Mutating a minibinder against a DinB family protein

The target is a DinB family protein from Sphingobacteriaceae.

Target sequence: MTKRDISTLHDIHPWHSRYIRLTDDLPPLEVLKKHAVIFTSAEVKRLDQLGNLVYAPGKWTIRGTLQHLIDTERILSYRALCLTRNEQADLPNYDEAAYARYVDTSCRSIADLLTEFDHLRQGTLLLYQNFTDEMLRRVGVAAGKRVSVLALAYIMAGHPLHHLAIIQQKYLPLLNNPEI

Starting binder sequence: MTKEELKEILKEFIKEAKEKGEFSNSSKSWEMLDKLMDKFVELIFEKKGGNVSKKELEDLFEVFFEWIDENYNV

Here is the predicted structure of the unmutated complex.
């Protein structure tokens, strides 16, 4: 099964489509594994150099963005678990702006945050490794949107790619022109 | 309809939504943004008499998400 099979299970909400479209047409376990490492060692060094720079008022710092990736991986893998267990309730949304206000990343290194994300992704891989095709087809509701266990794999794989693109296009150029 | 035309329509749509109190930076963003997106889709379908191609719909969401990315952390 691949991301092409999602539309046979449910309509794809535009919010989910923005992440799913960033991924390759690979089986769910393979796509999650392919995108487990989101930054090269050189990129990590440049992220450290950014410090607390942001490209516009109200935007997250790099550390805030990395924490958001960590929180989202936990929440989306929890949704995948629940849907495989035939959860009937609408799974709650989370307020990422509120989460960003209540977290304190000032004492966490980029390397520490990326290590936590890597550990979470390894847990996600173990979770999906044991899903059958029938489990992947299960559909539930999260944050008012119908979503399959199959779709969640591509959402989890694509969500970090979305933020990587923003970092590359908006944050990293600040190292060449820090007074914008 | 071009992306640039969609951007112009979106600007006016957002301005009007704010003036009507249908949009606020202080409310829970997901539900409000979903409703805002749905209303924008409806507006474009009305302007096109229901004749919206797949490409035009893709451009609509791209333009809307670009606006989201400029104004929110998502």
């Amino acid at each position: 099964m691949t991301k092409r099979d999602i539309s046979t299970l449910h309509d794809i909400h535009p919010w989910h489509s923005r992440y799913i479209r960033l991924t390759d047409d690979l089986p769910p376990l393979e796509v999650l594994k392919k995108h487990a490492v989101i930054f090269t060692s050189a990129e990590v060094k440049r992220l450290d150099q950014l410090g607390n720079l942001v490209y516009a008022p109200g935007k997250w710092t790099i550390r805030g963005t990395l924490q958001h990736l960590i929180d989202t991986e936990r929440i989306l893998s929890y949704r995948a678990l629940c849907l495989t267990r035939n959860e009937q309730a609408d799974l709650p949304n989370y307020d990422e702006a509120a989460y960003a206000r209540y977290v304190d990343t000032s004492c966490r290194s980029i390397a520490d945050l990326l290590t936590e994300f890597d550990h979470l992704r390894q847990g996600t891989l173990l979770l999906y490794q044991n899903f059958t095709d029938e489990m992947l087809r299960r559909v539930g509701v999260a944050a008012g949107k119908r979503v399959s266990v199959l779709a969640l794999a591509y959402i989890m794989a694509g969500h970090p790619l979305h933020h990587l693109a923003i970092i590359q296009q908006k944050y990293l150029p600040l190292l060449n022109n820090p007074e914008i | 309809m071009t992306k640039e035309e969609l951007k112009e329509i979106l600007k006016e749509f957002i301005k009007e939504a704010k003036e009507k109190g249908e949009f606020s930076n202080s409310s829970k963003s997901w539900e409000m943004l979903d409703k805002l997106m749905d209303k924008f889709v409806e507006l474009i379908f009305e302007k096109k008499g229901g004749n919206v191609s797949k490409k035009e719909l893709e451009d609509l969401f791209e333009v809307f998400f670009e606006w989201i990315d400029e104004n929110y952390n998502v």

Every structure and binding outcome described here is a computational prediction, not a measurement.

Up, down or flat: how does predicted binding move when the binder takes D34→H, F65→W and V74→F?

Result: Down. H34 keeps a hydrogen bond to target W15 but loses the aspartate's salt bridge with target K145. W65 and F74 add contacts with target R21 and E96, respectively. The lost charge pair may outweigh these gains, and the starting design remains the current lead.

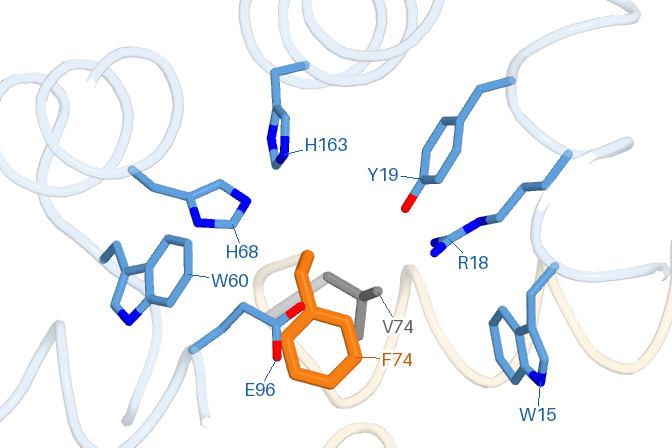
V74→F near target R18, W60 and E96, with the old side chain gray, the new one orange and target residues blue. In every panel, a dashed line is a polar contact in that particular model; the text goes by what most predictions agree on, which may be fewer bonds.

Weaker or stronger: the modelled binder with L33→I, F65→Y and N73→G?

Result: Much weaker. In the current lead, L33 and F65 lie against target W15, while N73 hydrogen-bonds to the backbone of target G58 and W60. The mutant has no reliable docked structure, so contacts cannot show which mutation matters.

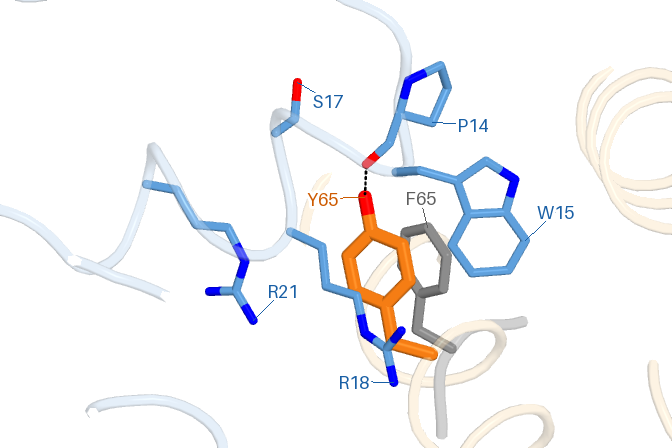
F65→Y beside target P14, W15 and R18.

In which direction do K28→R, D34→Q and N73→F shift predicted affinity?

Result: Downward. R28 only grazes target D95 and A97, and Q34 reduces the salt bridge with target K145 to a hydrogen bond. F73 touches target W60 and A97 but loses the bond to G58, and binder V74 lets go of target H162. The new packing appears a poor substitute for these polar links.

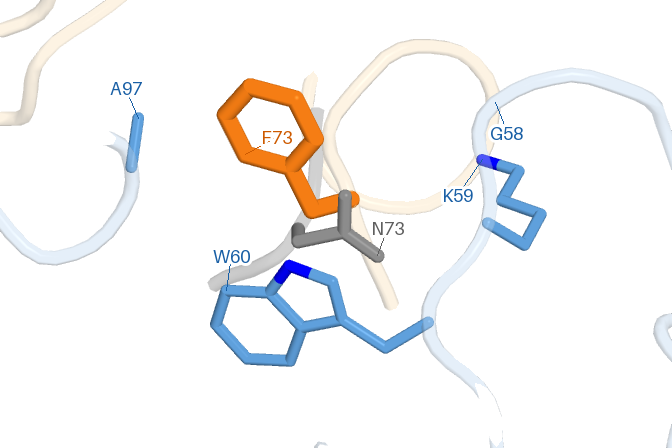
N73→F among target G58, K59, W60 and A97.

Does F61→Y improve, impair or maintain modelled binding?

Result: Likely maintains. Either ring, on the binder's third helix, rests against target P14, and the added hydroxyl finds no target partner. The current lead keeps F61.

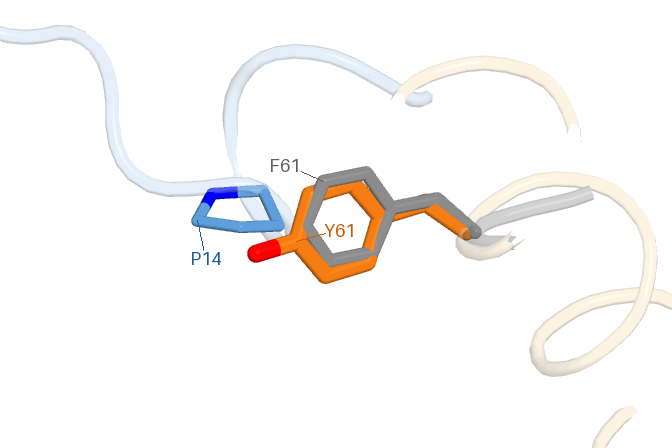
F61→Y next to target P14.

What is the predicted effect of D34→K on complex formation?

Result: It is disfavoured, and the mutant cannot be placed on the target with confidence. D34, on the binder's second helix, normally bonds to target W15 and K145. Lysine cannot accept the tryptophan's hydrogen bond and would probably repel K145.

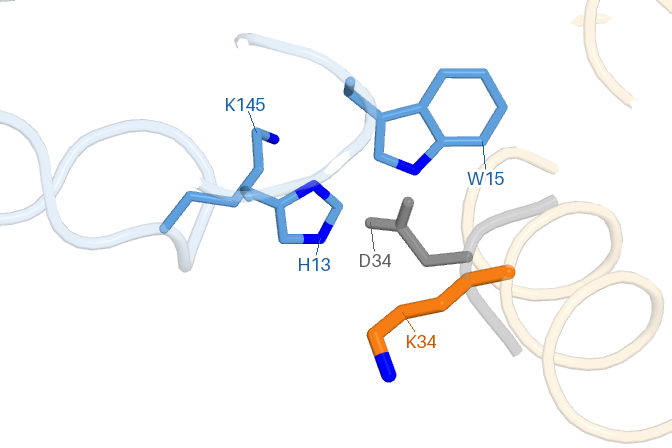
D34→K near target H13, W15 and K145.

Does F65→D send computed binding up, down or leave it flat?

Result: Down. The aspartate forms salt bridges with target R18 and R21 but gives up the ring's packing against P14 and W15. Binder M37 and F64 pick up contact with W15, yet covering this nonpolar patch from position 65 seems worth more than pairing charges.

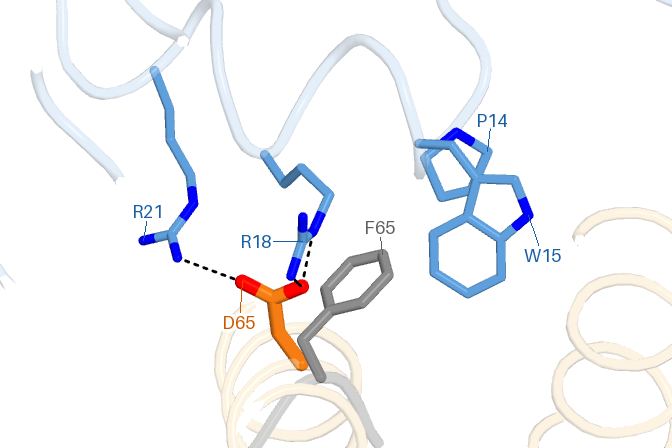
F65→D among target P14, W15, R18 and R21.

Is the binder with E62→D and I68→A predicted to be weaker or stronger?

Result: Stronger. On the third helix, D62 makes a salt bridge with target R21 that the longer glutamate did not hold, while A68 gives up the isoleucine's contact with target W15. The bridge is a plausible source of the gain, but neither mutation is tried alone. Both enter the current lead.

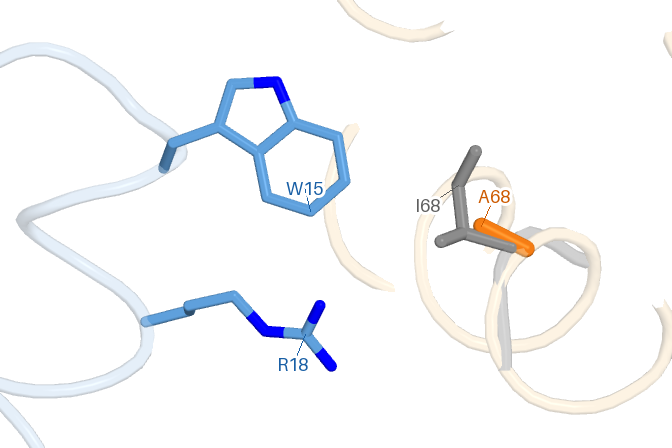
I68→A near target W15 and R18.

Which way does S29→Q move expected affinity?

Result: Upward; affinity likely rises. Serine, on the second helix, has no lasting target contact, whereas glutamine just reaches target A97. Binder V74 also slips off target W15, so the contacts do little to explain the gain. Q29 is carried forward.

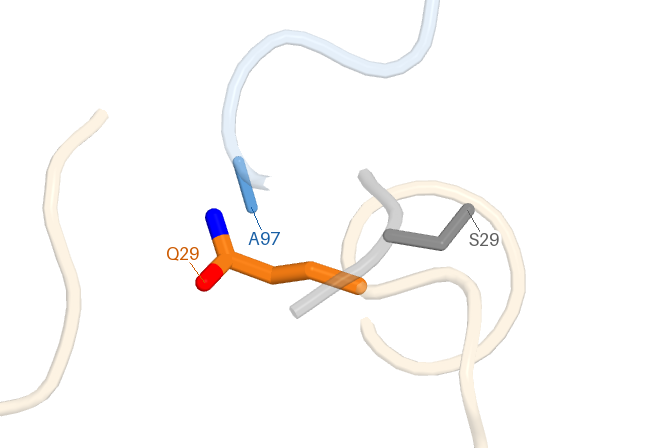
S29→Q beside target A97.

Are F65→W and N73→Q likely to improve, impair or maintain binding?

Result: They likely impair it, by a wide margin. W65 keeps the phenylalanine's partners and adds target R21. Q73 still bonds to target W60 but loses G58 and K59, and binder E70 drops its backbone hydrogen bond to K59. The longer amide may fit this target loop poorly, though the bulkier ring could also contribute.

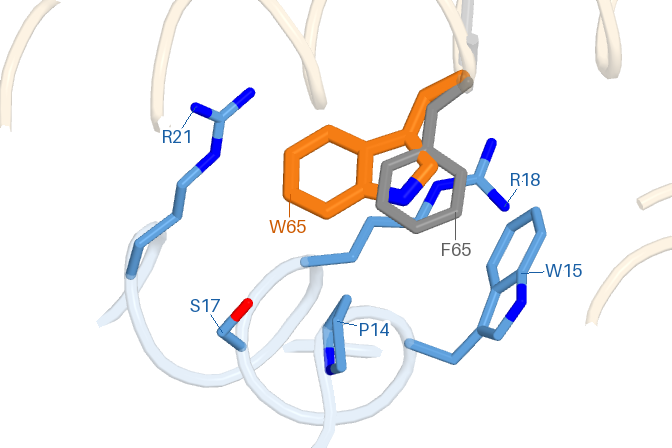
F65→W among target P14, W15, R18 and R21.

How is F65→N predicted to affect complex formation?

Result: It is strongly disfavoured. Asparagine only skims target P14, W15 and R18, where phenylalanine sits snugly. It offers neither a broad nonpolar face nor the charge that may have partly compensated in the aspartate mutant.

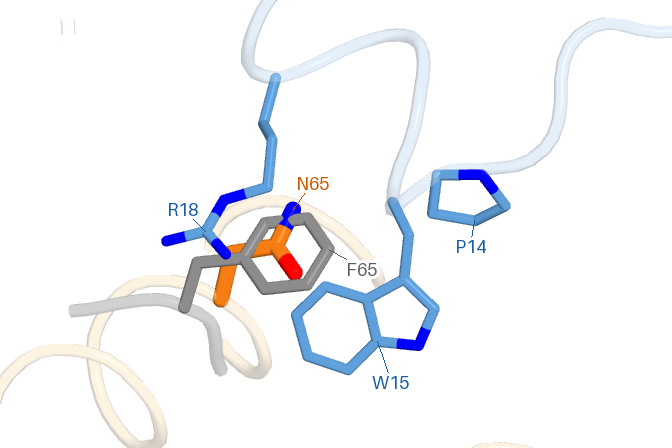
F65→N near target P14, W15 and R18.

Up, down or flat: where does modelled binding go with D34→F, F65→Y and E70→A?

Result: Far down. F34 lies against target W15 and K145 without the aspartate's hydrogen bond or salt bridge, making it a likely contributor. Y65 retains its packing and adds a bond to the backbone of target P14. A70 preserves the link to target K59, which uses the binder's backbone.

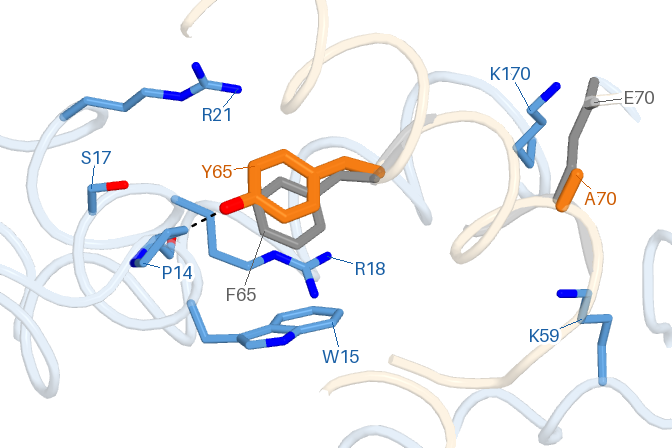
F65→Y and E70→A with target P14, W15, R18 and K59.

Weaker or stronger in the prediction: the binder with Q29→R, F61→Y and D62→E?

Result: Weaker. R29 loses the light touch on target A97, E62 loses the salt bridge with target R21, and Y61 stays on target P14. F61→Y alone made little difference earlier, so suspicion falls on the other two.

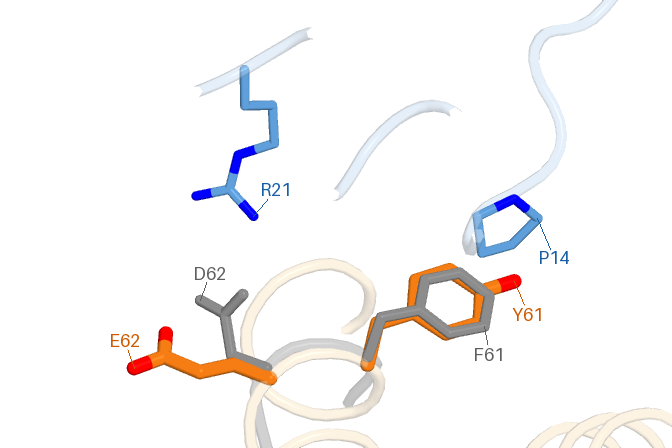
F61→Y and D62→E beside target P14 and R21.

In which direction does N73→I push computed affinity?

Result: Sharply downward. From the binder's tail, isoleucine still nestles against target K59 and W60, but the hydrogen bonds to the G58 and W60 backbone disappear. As the sole mutation, it suggests that this loop needs a polar partner as well as a close fit.

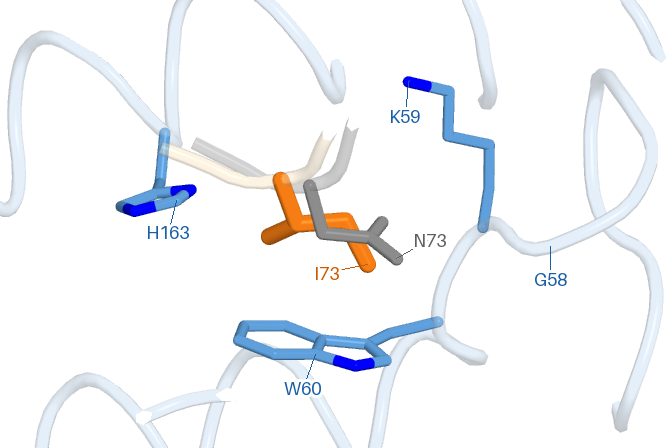
N73→I against target G58, K59 and W60.

Do D34→Q and D62→P improve, impair or maintain predicted binding?

Result: They likely impair it severely. Q34 merely brushes target H13 and W15, and the salt bridges to target K145 and R21 both vanish. Proline may also distort the third helix, since it cannot donate a backbone hydrogen bond.

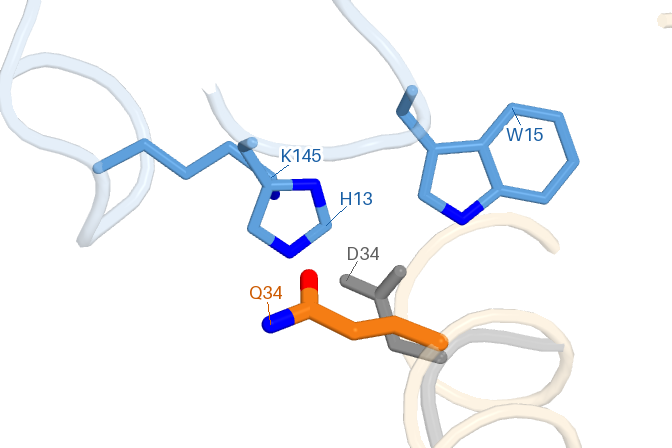
D34→Q near target H13, W15 and K145.

What do D62→N and E70→P mean for modelled complex formation?

Result: It is heavily disfavoured, with no dependable binding position to inspect. N62 removes the charge that paired with target R21, and proline could disturb the helix where E70's backbone bonds to target K59. Both explanations remain inferences.

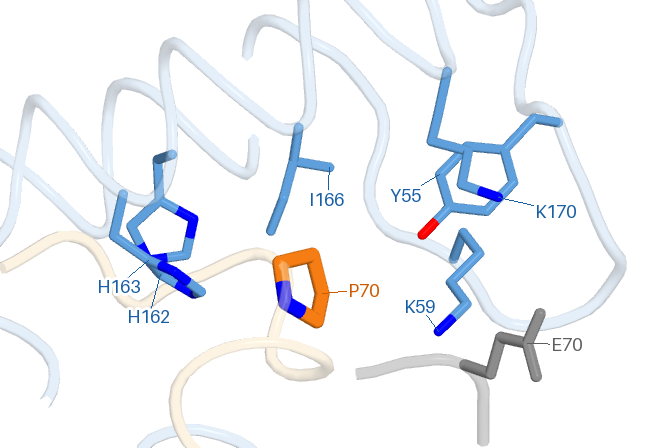
E70→P, laid onto the current lead's pose, near target Y55, K59 and H162.

Do S24→E, K28→T and W30→Q move predicted binding up, down or not at all?

Result: Up. In the loop before the second helix, T28 settles against target D95, which lysine only grazed, while position 24 still makes no lasting target contact. Q30 trades the tryptophan's packing against target N93 for light touches on W15, N93 and E96, and binder V74 regains target W15. The credit cannot be divided, and all three mutations are kept.

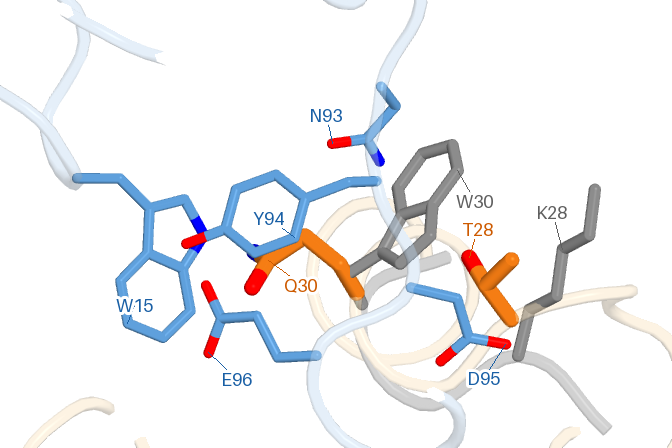
W30→Q and K28→T near target W15, N93, D95 and E96.

This mutant is the best design overall, predicted to bind far better than the start and with a confidently modelled interface. It carries S24→E, K28→T, S29→Q, W30→Q, E62→D and I68→A.

Final binder sequence: MTKEELKEILKEFIKEAKEKGEFENSSTQQEMLDKLMDKFVELIFEKKGGNVSKKELEDLFDVFFEWADENYNV

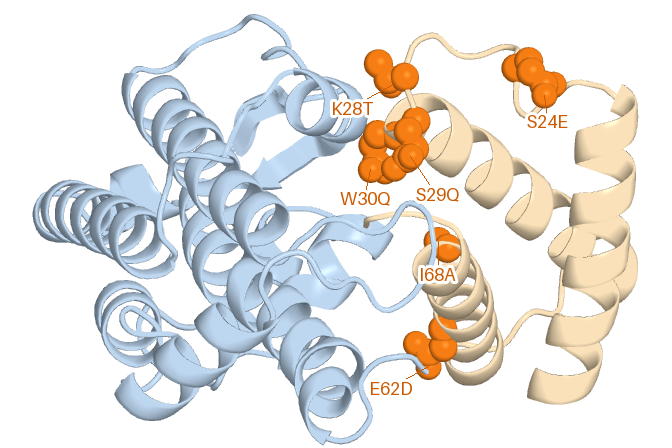
The final complex, with the target pale blue, the binder pale orange and side chains that differ from the start as orange spheres.

The predictions favour a binder that covers target P14 and W15 with nonpolar side chains, here L33, M37, F61 and F65. Position 65 does best as phenylalanine: small polar replacements fare worse, and tyrosine and tryptophan appear only in losing combinations. Position 61 tolerates tyrosine.

Around that patch, they favour aspartates facing the target's positive charges: binder D34 with K145, D62 with R21 and D69 with R18, although D69 is never varied. In the tail, they favour asparagine at 73 for its bonds to the backbone of target G58 and W60, alongside backbone links to target K59 and H162. At the edge, binder T28 and Q29 suit target D95 and A97, and the large side chains of W30 and I68 can be spared in the combinations tried.

The changes to avoid, by these predictions, are reversing the charge at 34, shrinking the ring at 65 to a polar side chain and making 73 nonpolar. Neutral replacements at 34 or 62 and prolines in the third helix also look risky, though they are seen only alongside other mutations.